Minibinder variants against a TerB family tellurite resistance protein

The target is a TerB family tellurite resistance protein from Microvirga.

Target sequence: MTRHADGGPEEGDKMVRQKLQYFVGNVTEKKFISASDVKLLQCHVLEGGVFNRHEAEALLALDRSVDADESWAPVYSSLIVNFVVRRTLPSGTVTADDALWLTSALDLAGPTETSINIAYAILDEAQHVDIAVLDFIMRCRQQARLQKLAA

Starting binder sequence: SYERLVRRALRTGDPRLVRELEREARRINRAQGFTGAHLNIVLNFVQELIAEPDDKLEDLFVELFEAYAEGDREAFTRIYKAALRHAGKR

Folding the sequences together gives this model.
Amino acid sequence: MTRHADGGPEEGDKMVRQKLQYFVGNVTEKKFISASDVKLLQCHVLEGGVFNRHEAEALLALDRSVDADESWAPVYSSLIVNFVVRRTLPSGTVTADDALWLTSALDLAGPTETSINIAYAILDEAQHVDIAVLDFIMRCRQQARLQKLAA
Amino acid sequence: SYERLVRRALRTGDPRLVRELEREARRINRAQGFTGAHLNIVLNFVQELIAEPDDKLEDLFVELFEAYAEGDREAFTRIYKAALRHAGKR
């Protein structure tokens, strides 16, 4: 079943939502995202990538709340970056609304290495990016510098 | 031109020069109608360069501050993106 191609978008999104809910439930219950879970997410649950904010928010929440194998961060980052840069309109632009939404979600976790890497990847891949993403990067850099001085 | 003030403030870290530069940044932000995000970027870039000097980033910041003073938002964003790409590679 294709998503947002030439089939009914609601039916494809509903199937992915159900698979994703089941995936989230399983990894949350066992409190770990294994390398096998990452492959399952990529190849089965989100094989077409992230298509909407609800799916992205589920992944953002998992990253905040569940420990993961080292393979999680690059896959999770790629899914978020692709959604924000390529799946929102206009493609190649990170609008003020999307920038505020994403940076607010990333702020909940604080300036983690993964959150900083997402923001830099957006800078590399987007043709136009709202100042809120750039400000987030500066805030992350400032916090990292202050942590170094306190150490 | 702000180049002399910027370079003197960054190279010496003299609190008087830094305060003068920060006052000018706030004045420019109001006068040109920039956002709080733009002001935050400018003020934190100053602190980063005082803490970790870098000749290329200093040059980019001079260019960025002059774009800021002229109200050139597109140039501000473009120059800051170049600064972040350089800083991320250090």
């Amino acid at each position: 079943m294709t998503r947002h191609a030439d089939g009914g978008p609601e039916e494809g999104d509903k199937m992915v939502r159900q698979k994703l809910q089941y995936f989230v439930g399983n990894v949350t219950e066992k409190k770990f995202i294994s390398a096998s879970d990452v492959k399952l997410l990529q190849c089965h649950v989100l094989e077409g990538g992230v298509f909407n904010r609800h799916e992205a928010e589920a992944l953002l929440a998992l990253d905040r709340s569940v420990d993961a194998d080292e393979s999680w961060a690059p896959v999770y980052s790629s899914l978020i970056v692709n959604f924000v840069v390529r799946r929102t309109l206009p493609s190649g632009t990170v609008t003020a609304d999307d920038a505020l939404w994403l940076t607010s979600a990333l702020d909940l976790a604080g300036p983690t290495e993964t959150s900083i890497n997402i923001a830099y990847a957006i800078l590399d891949e987007a043709q136009h990016v709202d100042i809120a993403v750039l400000d987030f990067i500066m805030r992350c850099r400032q916090q990292a510098r202050l942590q170094k001085l306190a150490a | 031109s702000y180049e002399r003030l910027v370079r003197r403030a960054l190279r010496t870290g003299d609190p008087r020069l830094v305060r003068e530069l920060e006052r000018e940044a706030r004045r420019i932000n109001r006068a040109q109608g920039f956002t709080g995000a733009h002001l935050n970027i400018v003020l934190n870039f100053v602190q980063e360069l005082i803490a970790e000097p870098d000749d290329k980033l200093e040059d980019l910041f001079v260019e960025l501050f002059e774009a800021y003073a002229e109200g050139d938002r597109e140039a501000f964003t473009r120059i800051y993106k170049a600064a972040l790409r350089h800083a991320g590679k250090r």

All structures and effects on binding described here are predicted by computation, and none has been measured.

The first variant carries I41N, in helix 3 of the binder, where Ile41 lies against the target's Ile131, Leu134 and Asp135. The modelled interface deteriorates relative to the starting design, which remains the current lead. Asn41 keeps only the contact with Asp135, probably because a polar amide is a poor partner for the two hydrocarbon side chains.

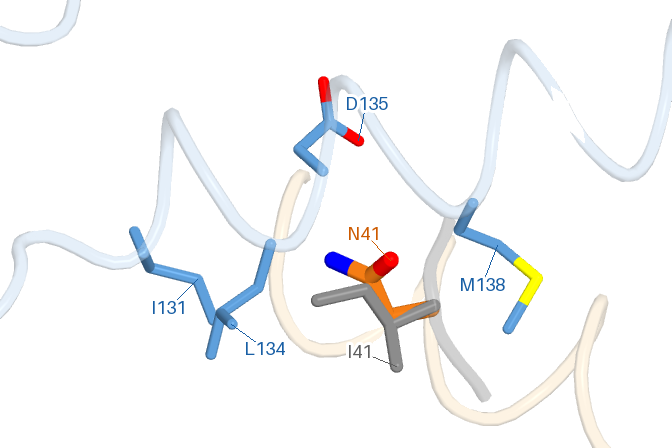
I41N, with the old side chain in gray, the new one in orange and the target's Ile131, Leu134, Asp135 and Met138 in blue. Throughout, dashed lines are the polar contacts of just the one model drawn; the text counts only contacts that most of the models share.

Farther along helix 3, E48Q removes the charge from Glu48, which forms a salt bridge with the target's Arg141. The modelled interface is essentially unchanged, and the mutation is not kept. Gln48 finds no stable partner, and binder residues Asn40 and Phe45 lose their contacts as well. This salt bridge appears dispensable when a neutral residue of similar shape takes over.

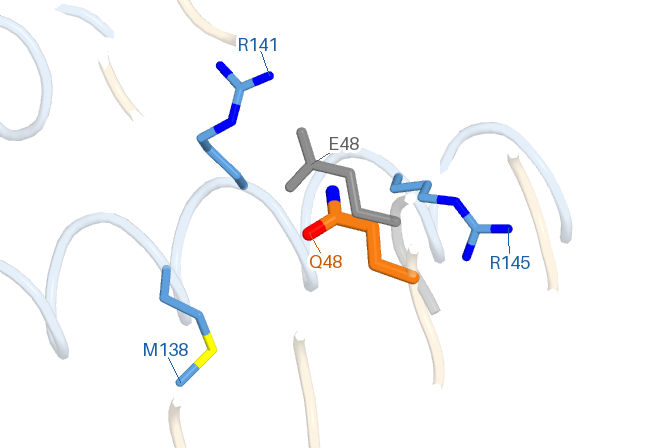
E48Q beside the target's Met138, Arg141 and Arg145.

In helix 5, L84K replaces a leucine that rests on the target's Leu123 and Ile137. The modelled interface deteriorates sharply. The binder can no longer be placed with confidence, so there are no new contacts to interpret. A likely cause is the cost of drawing a charged amino group out of water and onto a hydrophobic surface.

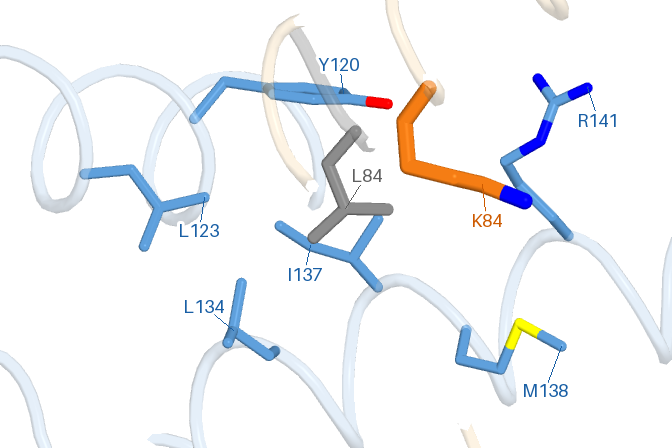
L84K among the target's Tyr120, Leu123, Leu134, Ile137, Met138 and Arg141.

Asn44, in helix 3, touches the target's Met138 and Gln142, and N44H gives it an imidazole ring in place of its amide. This leaves the modelled interface about level with that of the current lead, which is retained. His44 keeps both contacts and adds a hydrogen bond to Gln142. Such a bond may do little more than replace one that each partner makes with water.

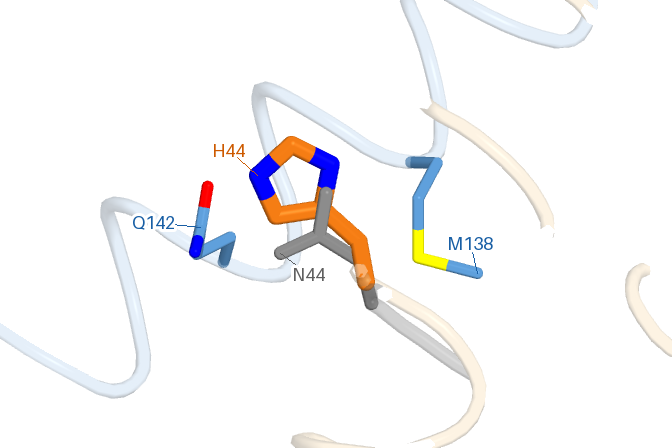
N44H with the target's Met138 and Gln142.

I41V trims one carbon from the isoleucine that meets the target's Ile131, Leu134 and Asp135. The modelled interface holds steady, and the current lead keeps Ile41. Valine still reaches Ile131 and Asp135, though not Leu134. Set beside I41N, this suggests that hydrophobic character matters more here than the full length of the side chain.

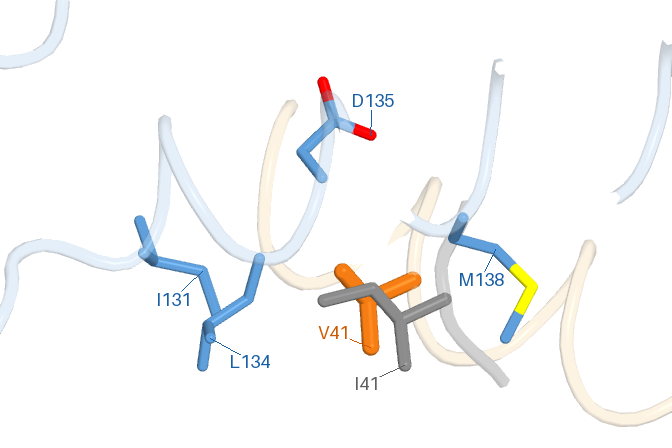
I41V facing the target's Ile131, Leu134, Asp135 and Met138.

With L84Y, an aromatic ring takes the place of the leucine lying on the target's Leu123 and Ile137. No appreciable change in the quality of the modelled interface follows, and the leucine stays. Tyr84 preserves both contacts and extends to the target's Tyr120, while the binder's Lys81 gains a hydrogen bond to the target backbone at Ala126. On helix 3, Ile41 trades the target's Asp135 for Met138, and Asn40 and Phe45 lose their partners. The site seems to accept a larger, mostly nonpolar residue, with gains and losses roughly cancelling.

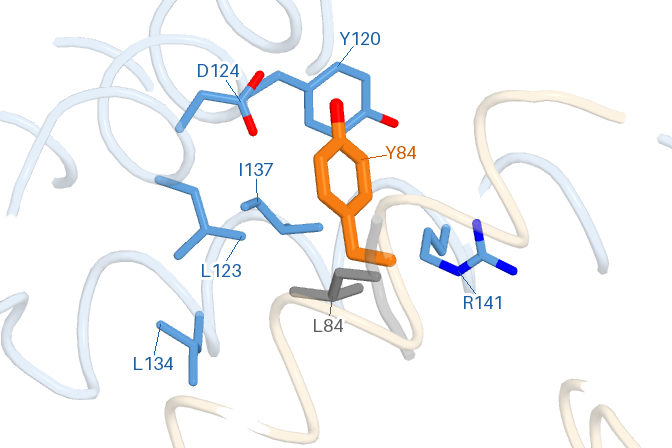
L84Y amid the target's Tyr120, Leu123, Asp124, Leu134, Ile137 and Arg141.

N40I puts a branched hydrocarbon on helix 3 where Asn40 donates a hydrogen bond to the target's Asp135. The result is a large deterioration of the modelled interface, and no reliable binding geometry emerges. Isoleucine cannot satisfy the carboxylate, but E48Q and L84Y lose the same bond at no evident cost. The shape of the new side chain, or its nonpolar bulk next to a charge, may therefore contribute.

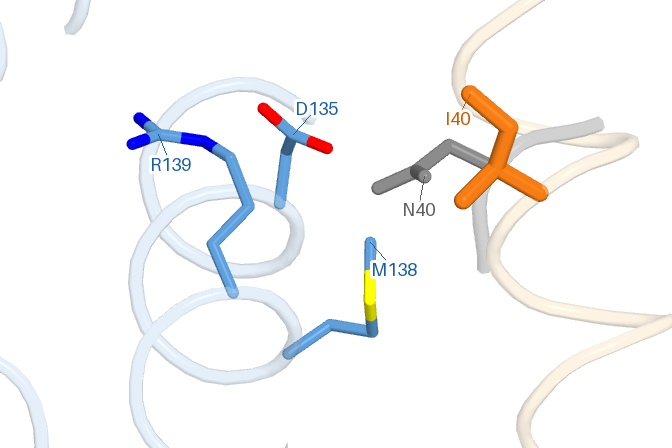
N40I near the target's Asp135, Met138 and Arg139.

The binder's Phe45 leans on the target's Met138, and F45M exchanges its rigid ring for a flexible chain. The modelled interface improves, making this variant the current lead. Met45 itself has no persistent contact with the target. Instead, the binder's Ile41 moves from Asp135 to Met138 of the target, and Thr77 on helix 5 meets the target's Leu134. Meanwhile, binder residues Asn40 and Tyr80 lose hold of Asp135 and Met138, respectively. The benefit is probably indirect, with removal of the ring letting neighboring side chains settle differently.

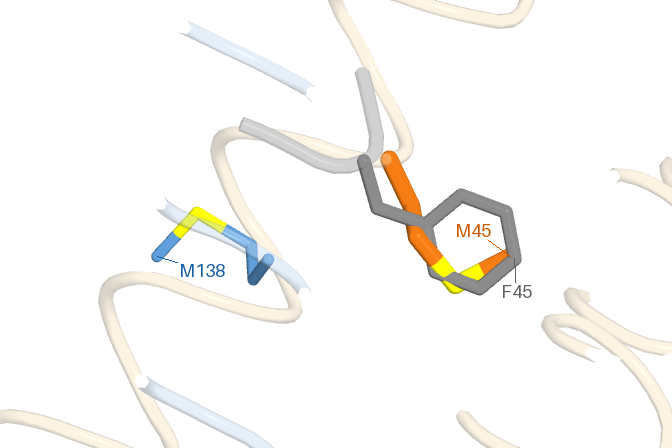
F45M next to the target's Met138.

L84K is now made in the presence of Met45, in a design where Leu84 contacts the target's Ile137. Once more the modelled interface deteriorates severely, with no trustworthy placement of the binder. The agreement between the two backgrounds supports the inference that this nonpolar site accommodates a charge poorly.

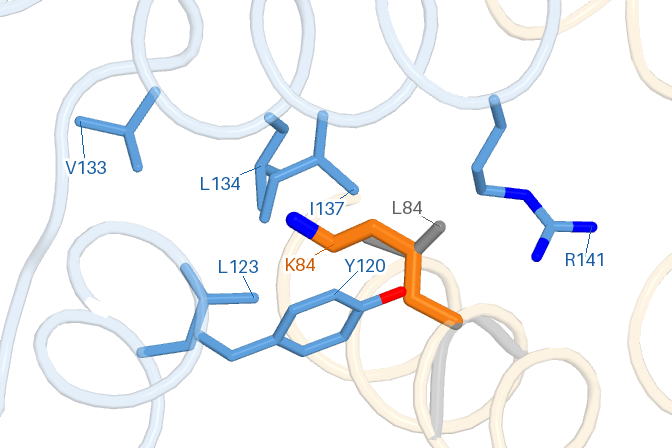
L84K superimposed on the earlier design's pose, with the target's Tyr120, Leu123, Val133, Leu134, Ile137 and Arg141.

R85S shortens and neutralizes Arg85, the helix 5 residue that forms a salt bridge with the target's Asp124. Compared with the current lead, the modelled interface deteriorates. Ser85 only grazes the target's Tyr120, and a contact between the binder's Phe76 and the target's Ile131 also disappears. Serine has neither the reach nor the charge to pair with Asp124, which plausibly accounts for the decline.

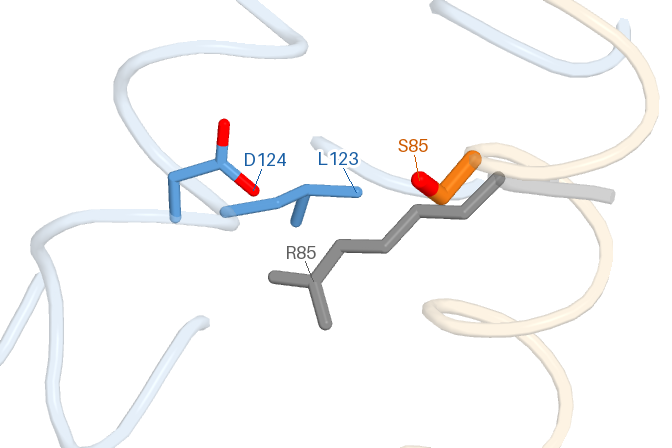
R85S opposite the target's Leu123 and Asp124.

Also in helix 5, T77N alters the threonine that sits against the target's Leu134. The modelled interface deteriorates, so Thr77 is retained. Asn77 still touches Leu134, while a hydrogen bond from the binder's Asn44 to the target's Arg145 is lost elsewhere. Threonine's methyl group may suit the leucine better than an amide does, but the contacts offer no clear explanation.

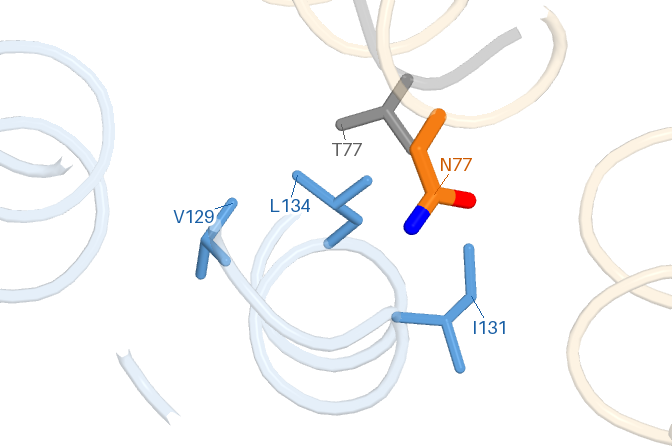
T77N alongside the target's Val129, Ile131 and Leu134.

E48R reverses the charge of the binder glutamate paired with the target's Arg141. Here the modelled interface deteriorates greatly. Arg48 lies close to another positive residue, the target's Arg145, and helix 3 gives up hydrophobic contacts: Ala37 leaves the target's Ile131, and Ile41 leaves its Leu134 and Met138. On helix 5, Leu84 gains the target's Leu134 and the Ala87 backbone bonds to Arg141, without making up the difference. Since neutral glutamine is tolerated in the starting design, repulsion is a likelier cause than the missing salt bridge.

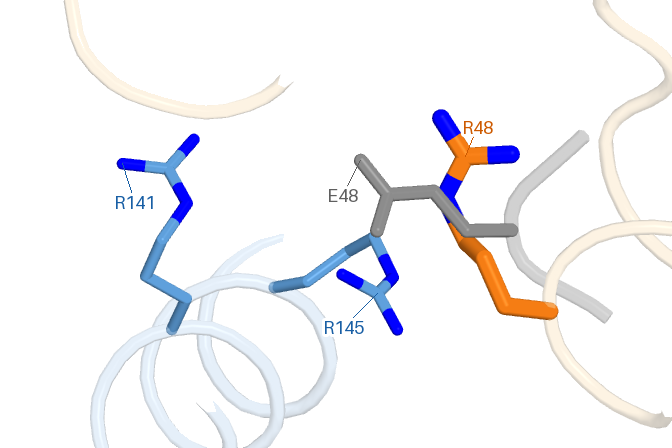
E48R with the target's Arg141 and Arg145.

N44G removes the side chain of Asn44, which in the current lead touches the target's Met138 and hydrogen-bonds to its Arg145. The modelled interface improves greatly, and F45M+N44G becomes the current lead. Gly44 makes only glancing contact with Met138 and Gln142 of the target, but its neighbors respond. The binder's Asn40 and Ile41 both return to Asp135, and its Glu48 comes to lie on Met138. Ile41 in turn releases Met138, and the binder's Lys81 parts from the target's Leu123. Glycine usually destabilizes a helix, yet here it may let helix 3 seat against the target in a way that asparagine and histidine do not.

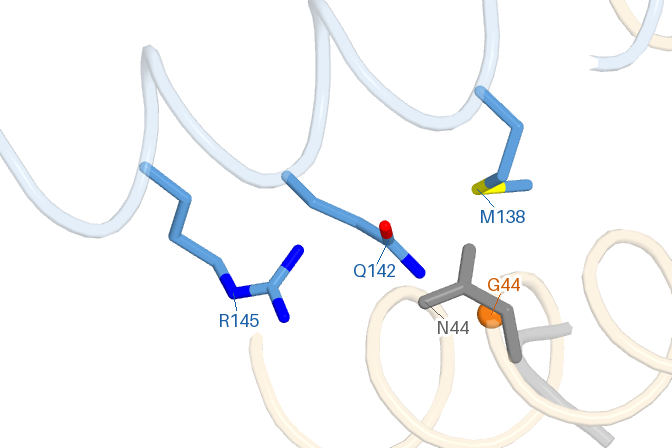
N44G across from the target's Met138, Gln142 and Arg145.

N40Q adds one methylene group to the binder asparagine that is again hydrogen-bonded to the target's Asp135. A steep deterioration of the modelled interface follows. Gln40 merely brushes the target's Asp135 and Met138, and the binder's Glu48 loses its contact with Met138. The amide is still present, so the problem is probably geometric. Together with N40I, this points to a site that needs both the polarity and the compact shape of asparagine.

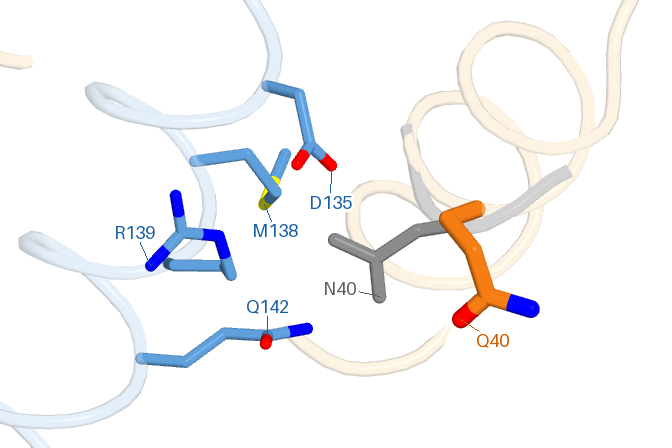
N40Q beside the target's Asp135, Met138, Arg139 and Gln142.

E48K substitutes lysine for Glu48, which now rests on the target's Met138 as well as pairing with its Arg141. The modelled interface deteriorates drastically, and the position of the binder becomes uncertain. Although no contacts can be assigned, the result matches E48R and suggests that the target's Arg141 and Arg145 repel either positive side chain.

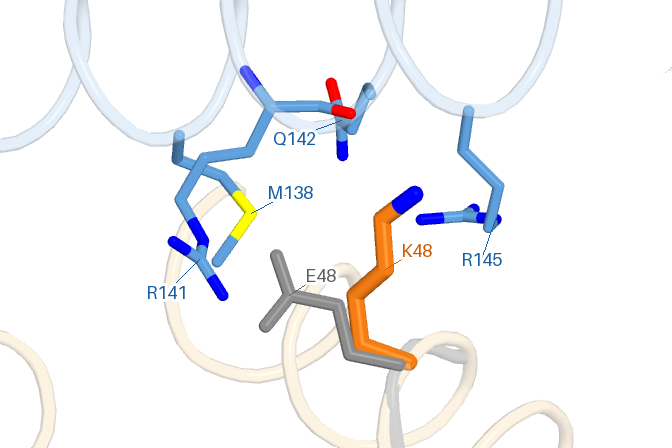
E48K overlaid on the earlier design's pose, with the target's Met138, Arg141, Gln142 and Arg145.

In helix 5, Y80A reduces to a methyl group the tyrosine side chain that lies across the target's Leu134 and Met138. The modelled interface improves, and the mutation joins the current lead. Ala80 hardly reaches Leu134, but Met45 now engages the target's Met138, Lys81 regains the target's Leu123, and the Leu84 backbone hydrogen-bonds to the target's Tyr120. Binder residues Glu48 and Thr77 lose their contacts with Met138 and Leu134, respectively. As with F45M and N44G, less bulk may allow a better fit around the mutated site, even though the old side chain made contacts of its own.

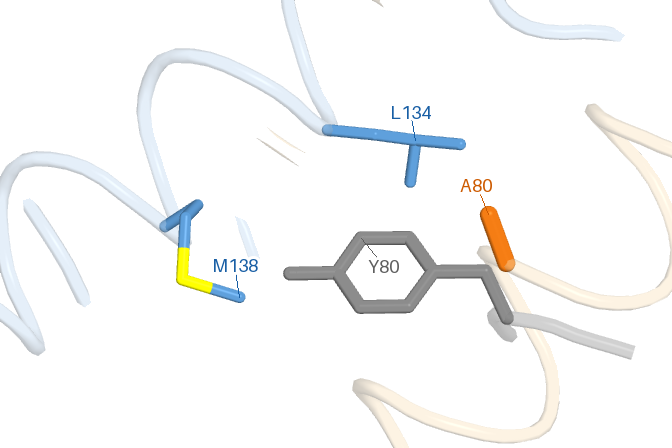
Y80A with the target's Leu134 and Met138.

The best design in the series is F45M+N44G+Y80A. Its modelled interface is greatly improved over that of the starting design and is predicted with confidence.

Final binder sequence: SYERLVRRALRTGDPRLVRELEREARRINRAQGFTGAHLNIVLGMVQELIAEPDDKLEDLFVELFEAYAEGDREAFTRIAKAALRHAGKR

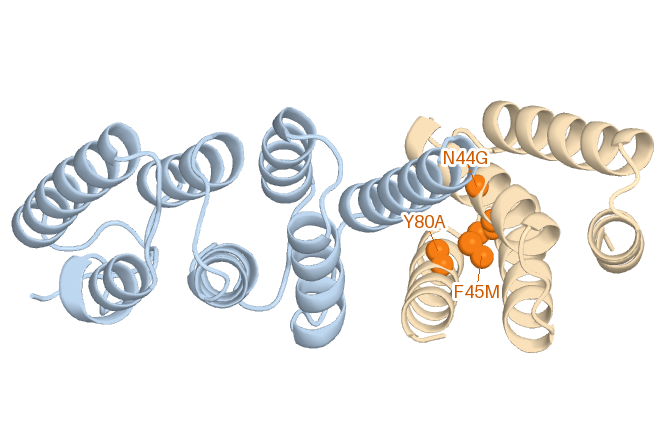
The whole final complex, with the target in pale blue, the binder in pale orange and the positions of F45M, N44G and Y80A as orange spheres.

The predictions favor a binder whose helices 3 and 5 cover the target's hydrophobic surface of Leu123, Ile131, Leu134, Ile137 and Met138. Binder position 41 suits an aliphatic residue, with isoleucine and valine comparable and asparagine poorer. Position 84 accepts leucine or tyrosine, whereas lysine is strongly disfavored. In the final model, the binder's Ala37, His38 and Phe76 also gather around Ile131, and its Lys81 lies along Leu123 and Leu134, although no variant tests these positions.

Around this surface, the predictions favor polar residues matched to the target in charge and length. Binder position 40 prefers asparagine, which in the final model bonds to the target's Asp135 and Gln142, and even glutamine is a poor substitute. Arginine does better than serine at position 85, opposite the target's Asp124, and threonine does better than asparagine at position 77. Position 48 faces the target's Arg141 and Arg145, so glutamate fits and glutamine appears tolerable, but a positive charge is best avoided.

Where the binder passes over the target's Met138 and Leu134, the predictions favor small or flexible residues: glycine at position 44, methionine at 45 and alanine at 80, each assessed on top of the mutations already kept. Larger or more rigid side chains there make direct contacts, but the modelled interface is better without them, probably because the surrounding residues have room to fit the target.